Designing a minibinder against an SCP2 domain-containing protein

The target was an SCP2 domain-containing protein: MCGSMGRVKEEFSKIVEAMNSIEEARKLLQGWDKVLQFEIEGEEPFYLKVEGGEAKLFDGKHEKPDLTFKGPEEVFYKMATGELDPTKAYMMRKYQIVGPLPEAIKFGRVLDAVRKAR

The starting minibinder was: QQQSSEEVIEEYKEAIEIAKKHVEELKEELRETEDEEEREEKEEQLEFAAEFIAELAEQIEEEEQQQ

In silico complex, binder last:
């Protein structure tokens, strides 16, 4: 039995499906084996694992994530739906990134590829 | 498709330019901001943006040294 999903994880599952199906996004995933943790205030944590050119979501916390994104549920929901620009929100300190910024920028490129394909 | 070092460096430079523009906007806002709490928040955002720029500048140098 799968755990319940909050609305942020539900939006991220749609994003992950697109990451795996859109050619430009898949190209960026090649050789990028990373674990991205999401610690969202007001929702159960989940993480995104990229391995072998494929992205998958998992419930809970990973033991050794490469990046951790922390912040309020509302901020992440708005970013996932396109209502709030992630770069601007980050510069305004609306959410935190723990880990190397270059990897966060790479993730941003993957998300841009997904959004452009719409 | 694997990114080249040159493409990675260009993206970091672009992110730095975006951050620099944000820094200038914050400086302008601070000239107009009188509330102490609001000023403190903007000053913290300035410091954060400066650290972001410095981190990416280091990453550019590391990438160039790999070449």
């Amino acid at each position: 039995m799968c755990g319940s999903m909050g609305r942020v994880k539900e939006e991220f599952s749609k994003i992950v499906e697109a990451m795996n199906s859109i050619e430009e996004a898949r190209k960026l995933l090649q050789g990028w084996d990373k674990v991205l943790q999401f610690e969202i205030e007001g929702e159960e944590p989940f993480y995104l694992k990229v391995e072998g050119g494929e992205a998958k979501l998992f419930d809970g916390k990973h033991e050794k994530p490469d990046l951790t994104f922390k912040g309020p549920e509302e901020v992440f929901y708005k970013m996932a739906t396109g209502e709030l620009d992630p770069t601007k929100a980050y510069m305004m300190r609306k959410y935190q990134i723990v880990g190397p910024l270059p990897e966060a920028i790479k993730f941003g490129r993957v998300l841009d590829a997904v959004r452009k394909a719409r | 498709q694997q990114q080249s070092s040159e493409e990675v460096i260009e993206e970091y430079k672009e992110a730095i330019e975006i951050a620099k523009k944000h820094v200038e906007e914050l400086k302008e806002e601070l000239r107009e901001t009188e509330d102490e709490e609001e000023r403190e928040e903007k000053e913290e955002q300035l410091e954060f943006a400066a650290e972001f720029i410095a981190e990416l500048a280091e990453q550019i140098e590391e990438e160039e040294q790999q070449q």

All structures and binding outcomes were computed predictions, and none was measured.

The first mutant of the binder was Gln1Asn + Leu26Phe + Gln59Leu, with changes in the N-terminal loop, helix 1 and helix 2, respectively. The old residues had no assignable contacts, since the starting design could not be reliably placed on the target. The predicted effect on binding was a large improvement, and this mutant became the reference, the design on which further changes were made. Phe26 lay against target Lys88, Met91 and Met92, and Leu59 against target Leu101 and Pro102, while Asn1 found no lasting partner. The two hydrophobic side chains probably anchored the helices, although their shares could not be separated.

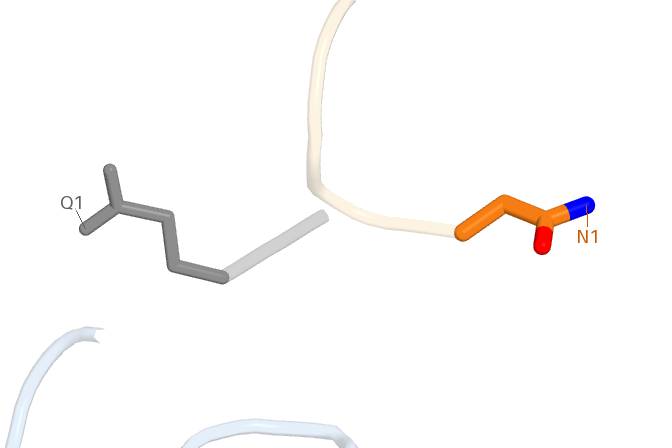
Gln1Asn, with the old binder overlaid on the new pose, the old side chain gray and the new orange; target residues, otherwise blue, are too distant to be drawn. In every panel, a dashed line is a polar contact in that particular model; the text goes by what most predictions agree on, which may be fewer bonds.

Glu7Met + Leu56Met altered a helix 1 glutamate without a consistent contact and a helix 2 leucine resting on target Leu101 and Ile105. The binder was predicted to be far less sticky, and the reference was kept. No reliable pose remained. Branched leucine may have fitted that hydrophobic patch better than flexible methionine, but Glu7Met could also have contributed.

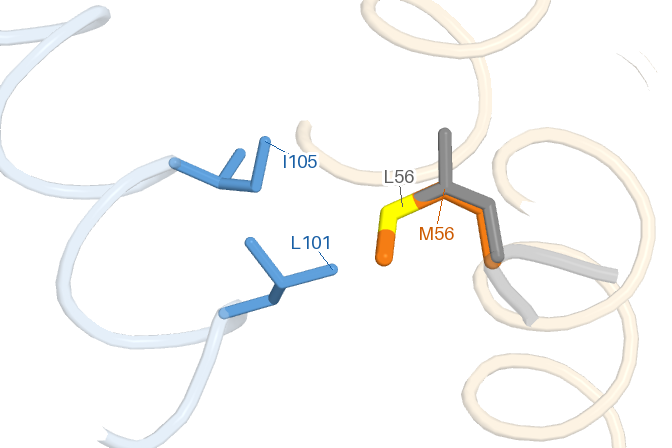
Leu56Met beside target Leu101 and Ile105.

Next came Glu11Met + Gln45Trp. Glu11, in helix 1, had formed a salt bridge with target Arg109, and Gln45, in helix 2, had touched target Met92 and hydrogen-bonded to its backbone. The computed verdict was an improved binder, which became the reference. Met11 lay along target Ile105, Lys106 and Arg109, and Trp45 covered target Met92. Binder Ala15 also reached target Ile105, and binder His22 reached target Asp85 and Thr87. Broader nonpolar contact, including the carbon stems of lysine and arginine, apparently outweighed the lost polar bonds.

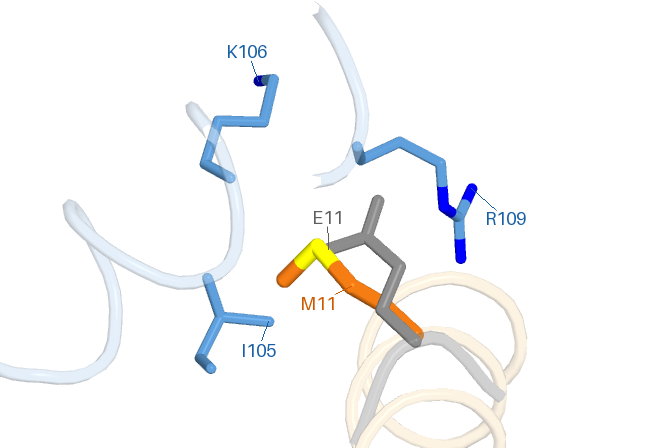
Glu11Met with target Ile105, Lys106 and Arg109.

In Gln3Met + Phe48Asn, the loop glutamine had grazed target Lys106, and the helix 2 phenylalanine had pressed against target Tyr90, Met91 and Arg93. Predicted binding was improved, and both changes joined the reference. Met3 settled onto target Lys106. Asn48 still met target Met91 and Arg93 and hydrogen-bonded to the Met91 backbone, while binder Glu51 gained a salt bridge to target Arg93. A small amide plausibly suited this partly polar spot better than a bulky ring.

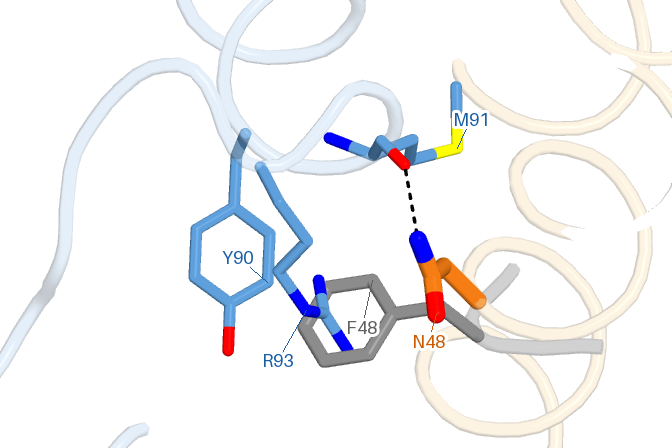
Phe48Asn with target Tyr90, Met91 and Arg93.

His22Phe + Ala49Gly changed both helices. His22 had hydrogen-bonded to target Asp85 and also touched target Thr87, Lys88 and Met91, while Ala49 had rested on the same methionine. Affinity was expected to stay about level, so the reference stood. Phe22 kept the histidine's neighbors without the hydrogen bond, and Gly49 only brushed target Met91. Binder Ala19 and Phe52 left that methionine and the Glu51 salt bridge opened, so the contacts alone did not explain the tolerance.

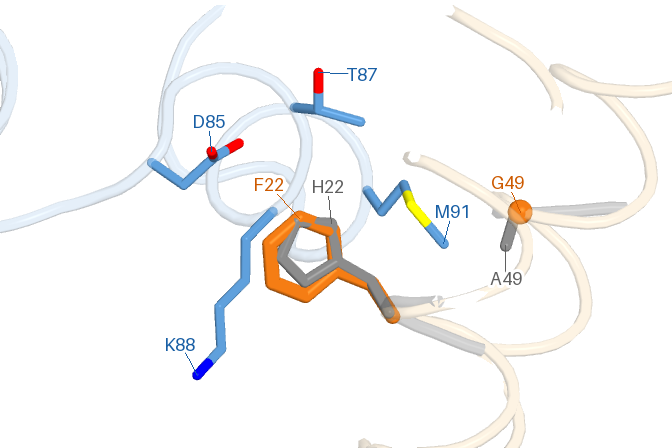
His22Phe + Ala49Gly with target Asp85, Thr87, Lys88 and Met91.

His22Phe + Glu55Gln paired the same ring swap with removal of a helix 2 charge that had lain against target Leu101. The modelled effect was roughly neutral, and neither change was kept. Gln55 stayed on that leucine, suggesting that the contact needed no charge. Phe22 held target Asp85, Thr87 and Lys88, although both it and binder Ala19 lost target Met91.

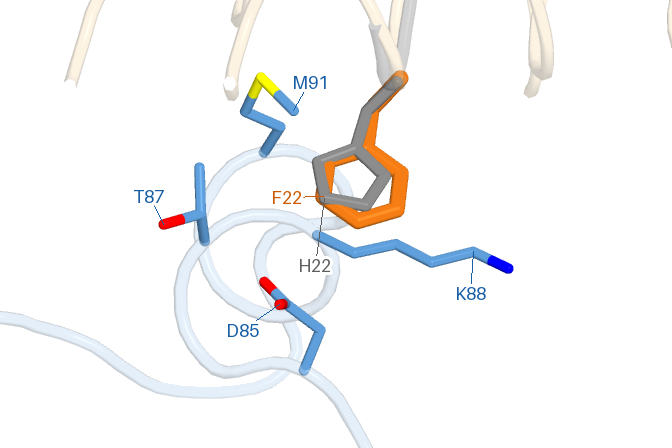
His22Phe among target Asp85, Thr87, Lys88 and Met91.

Asn1Leu + Leu59Val replaced a terminal residue that had skimmed target Gln30 and the leucine spanning target Leu101 and Pro102. The pair made the binder less sticky in the prediction and was dropped. Leu1 only grazed target Lys27 and Gln30, and Val59 reached target Pro102 alone. Binder Ala19 and His22 lost target Met91, though binder Asn48 gained a hydrogen bond to target Arg93. Valine, shorter and less comfortable in a helix, was the likelier cause.

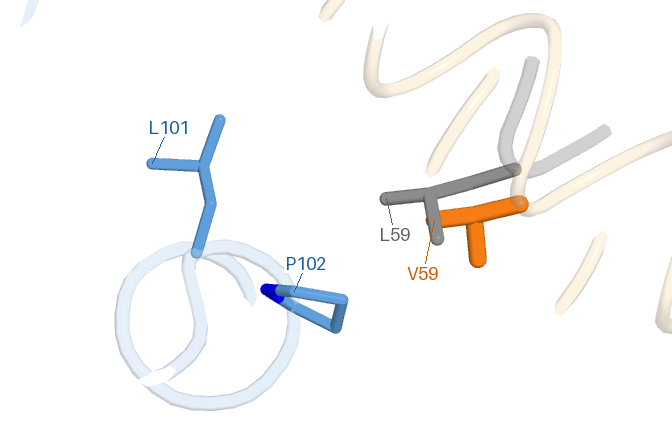
Leu59Val beside target Leu101 and Pro102.

In Ala19Ser + Phe52Val, the helix 1 alanine had touched target Met91, and the helix 2 ring had bridged target Tyr90, Met91, Leu101 and Ile105. The predicted verdict was an impaired binder, leaving the reference in place. Ser19 scarcely met target Met91, and Val52 retained only target Tyr90. Binder His22 no longer rested on target Asp85, and the Glu51 salt bridge disappeared. Valine was probably too small to span the hydrophobic surface, and the polar serine may have added to the cost.

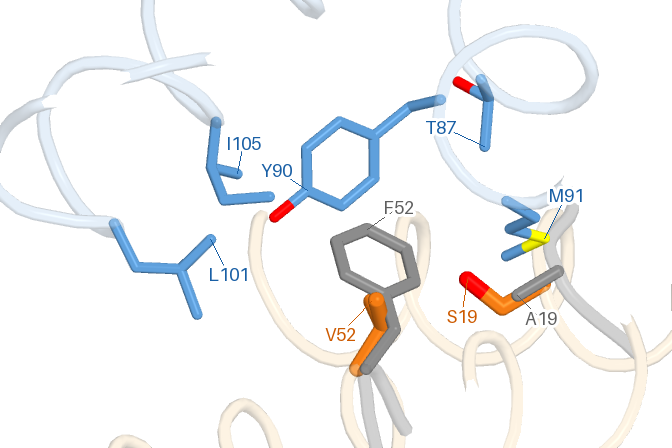
Ala19Ser + Phe52Val with target Thr87, Tyr90, Met91, Leu101 and Ile105.

Ala49Asp + Glu51Ala changed the helix 2 alanine on target Met91 and the glutamate paired with target Arg93. Computed binding was severely impaired, and the mutant was discarded. It had no dependable pose to inspect. Because the salt bridge had been lost earlier without penalty, a carboxylate forced against the methionine seemed the more likely problem.

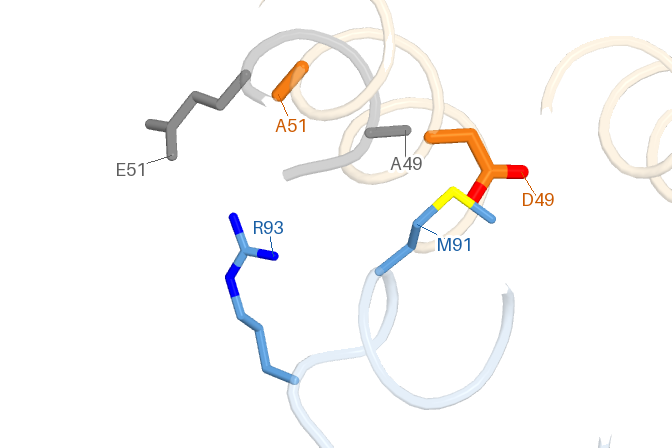
Ala49Asp + Glu51Ala near target Met91 and Arg93.

Gln2Gly + Ile18Thr + His22Phe involved a loop glutamine with no regular partner, a helix 1 isoleucine on target Thr87, and the histidine bonded to target Asp85. Predicted affinity stayed about where it was, and the reference was retained. Gly2 brushed target Gln30, Thr18 still met target Thr87, and Phe22 lay on target Asp85, Thr87 and Lys88. Threonine, branched like isoleucine, apparently offered enough of the same shape.

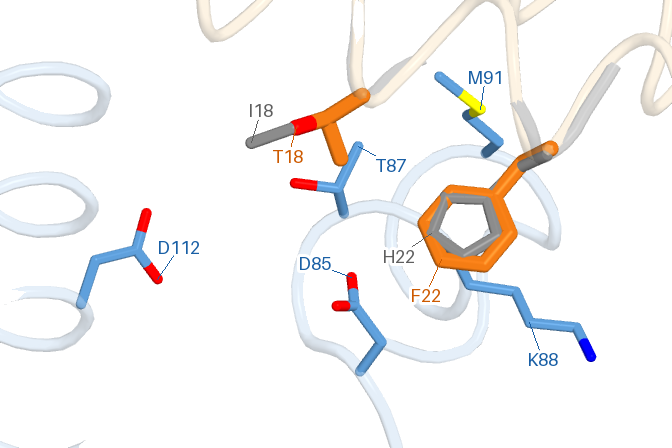
Ile18Thr + His22Phe with target Asp85, Thr87, Lys88, Met91 and Asp112.

Ala19Glu + Leu59Gln exchanged the alanine facing target Met91 and returned the leucine on target Leu101 and Pro102 to its starting identity. The predicted effect was a large reduction in binding, so neither change was adopted. The binder could no longer be placed with confidence. Both changes put polar groups where hydrophobic contacts had been, and either could have been responsible.

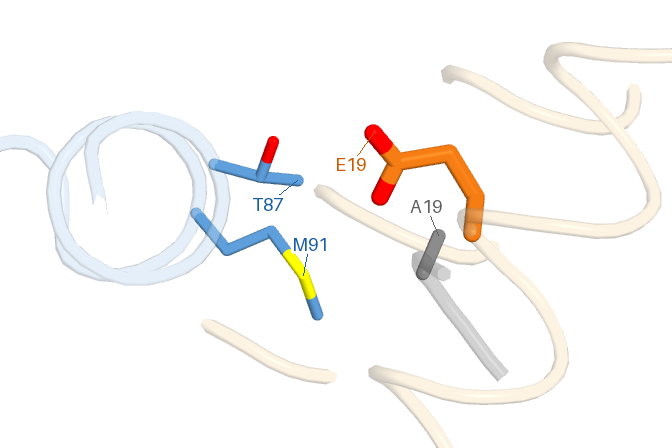
Ala19Glu near target Thr87 and Met91.

In Glu25Gln + Asn48Pro + Leu56Met, the helix 1 glutamate had grazed target Lys88, the asparagine had bonded to the backbone of target Met91, and the leucine had covered target Leu101 and Ile105. The binder was modelled as less sticky, and the reference remained. The pose shifted: Gln25 had no stable contact, Pro48 only skimmed target Met91 and Met92, and Met56 kept just target Leu101. The binder's N-terminal loop gained contacts with target Asp33, Lys34 and Pro102, but its Met11 lost target Arg109, and its His22 lost target Thr87 and Lys88. Proline could not supply the amide's hydrogen bond and may have distorted helix 2, while Leu56Met again fell under suspicion.

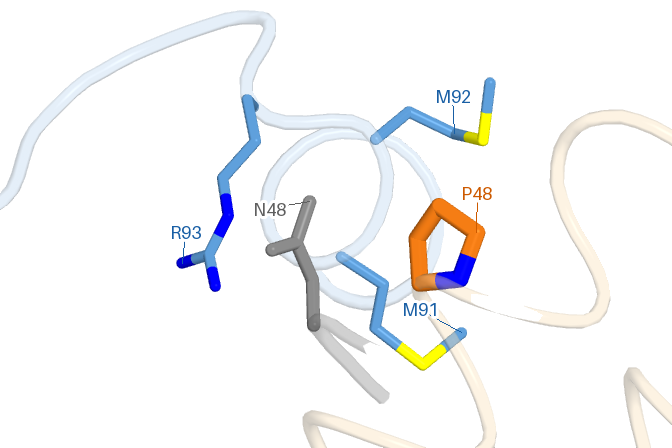
Asn48Pro with target Met91, Met92 and Arg93.

Ile18Thr + His22Phe + Glu55Gln combined changes at residues whose partners had included target Thr87, Asp85 and Leu101, respectively. The computed verdict was a roughly equivalent binder, which was not carried forward. Each new side chain kept its predecessor's neighbors, probably explaining the tolerance, although the hydrogen bond to target Asp85 was gone. Binder Phe52 also lost target Met91, and binder Leu56 lost target Leu101.

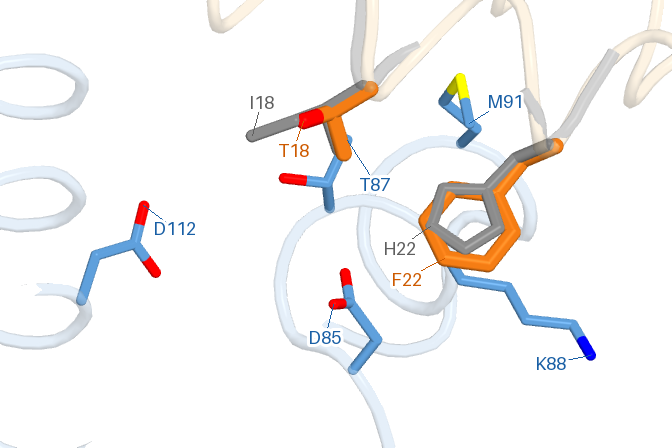
Ile18Thr + His22Phe near target Asp85, Thr87, Lys88, Met91 and Asp112.

His22Phe + Phe52Leu replaced the histidine at target Asp85 and the ring lying across target Tyr90, Met91, Leu101 and Ile105. Predicted binding was essentially preserved, and the reference was unchanged. Leu52 held target Tyr90 and Leu101, and Phe22 held target Asp85, Thr87 and Lys88. Binder Asn48 gained a hydrogen bond to target Arg93, while binder Ala19 lost target Met91. Unlike valine, leucine still reached target Leu101, suggesting that reach mattered more than aromaticity at position 52.

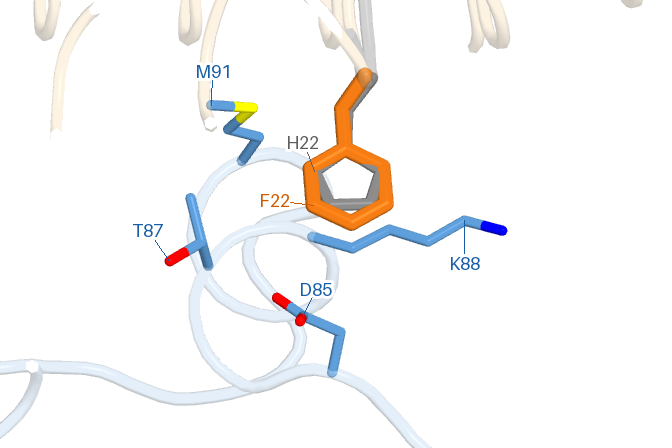
His22Phe beside target Asp85, Thr87, Lys88 and Met91.

Gln2Gly + His22Phe revisited the unengaged loop glutamine and the histidine bonded to target Asp85. Affinity was expected to hold about steady, and the reference stayed. Gly2 lightly touched target Gln30, Phe22 covered target Asp85, Thr87 and Lys88, and the backbone of binder Asn1 hydrogen-bonded to target Lys106. Once more, a ring at position 22 seemed sufficient without its polar bond.

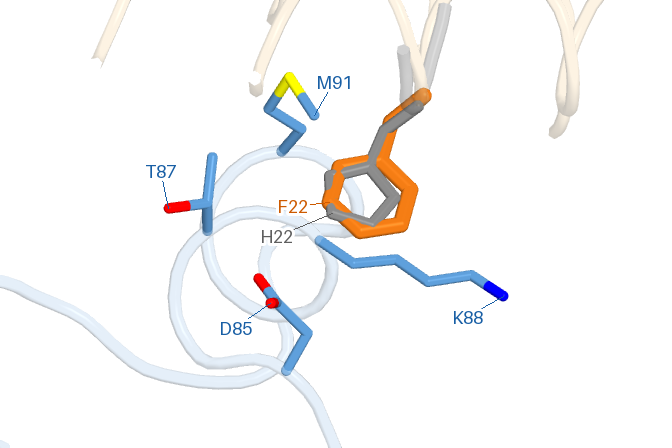
His22Phe with target Asp85, Thr87, Lys88 and Met91.

Glu34Ser + Ala49Gly changed a glutamate between the helices, which had no persistent target contact, and the alanine on target Met91. The predicted effect was about neutral, and neither change was taken up. Ser34 remained unengaged and Gly49 just grazed the methionine. Binder Ala19 and Phe52 lost target Met91, and binder Leu56 lost target Leu101. The contacts did not reveal why these losses cost so little.

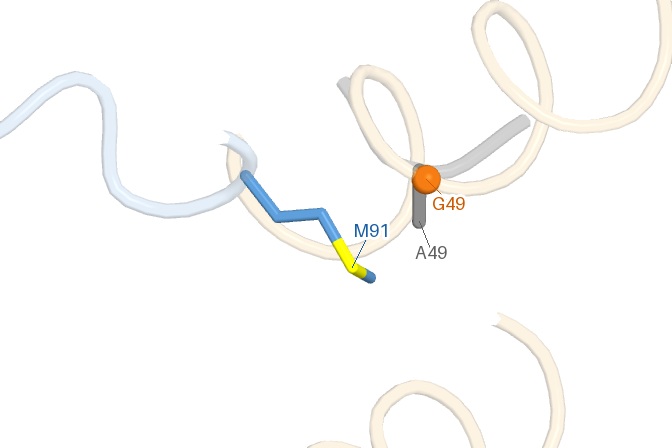
Ala49Gly beside target Met91.

The best design overall carried Gln1Asn + Gln3Met + Glu11Met + Leu26Phe + Gln45Trp + Phe48Asn + Gln59Leu. It was predicted to bind far better than the start, with a confidently modelled interface. Its sequence was: NQMSSEEVIEMYKEAIEIAKKHVEEFKEELRETEDEEEREEKEEWLENAAEFIAELAELIEEEEQQQ

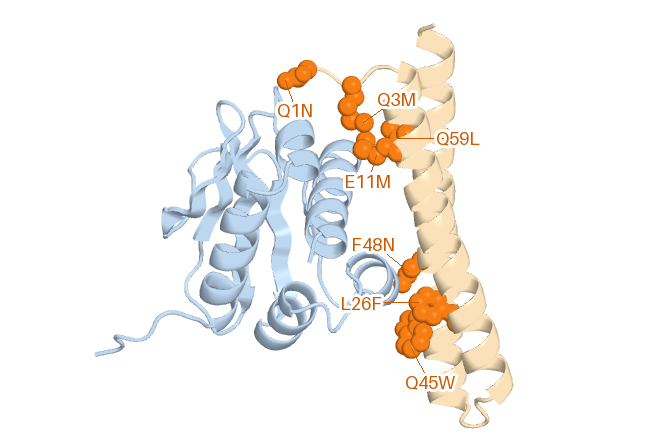
The final complex, with the target pale blue, the binder pale orange and side chains that differ from the start as orange spheres.

The predictions favored hydrophobic coverage of two target patches, one around Tyr90, Met91 and Met92, and the other around Leu101, Pro102 and Ile105. On the binder, Phe26 and Trp45 covered the first, Met11, Leu56 and Leu59 covered the second, and phenylalanine or leucine at position 52 joined them. Binder Met3 extended the contact to target Lys106. Near target Arg93, the favored binder residues were polar: Asn48, bonded to the target backbone, and Glu51, whose salt bridge appeared dispensable. Because changes always came in groups, these individual roles remained inferences.

Facing target Met91, the predictions favored small, uncharged binder residues, with alanine at 19 and alanine or glycine at 49. They tolerated Thr18, Phe22 and Gln55, as well as loop changes at binder positions 2 and 34. They disfavored mutants that placed a negative charge at 19 or 49, serine at 19, proline at 48, valine at 52 or 59, glutamine at 59, or methionine at 56.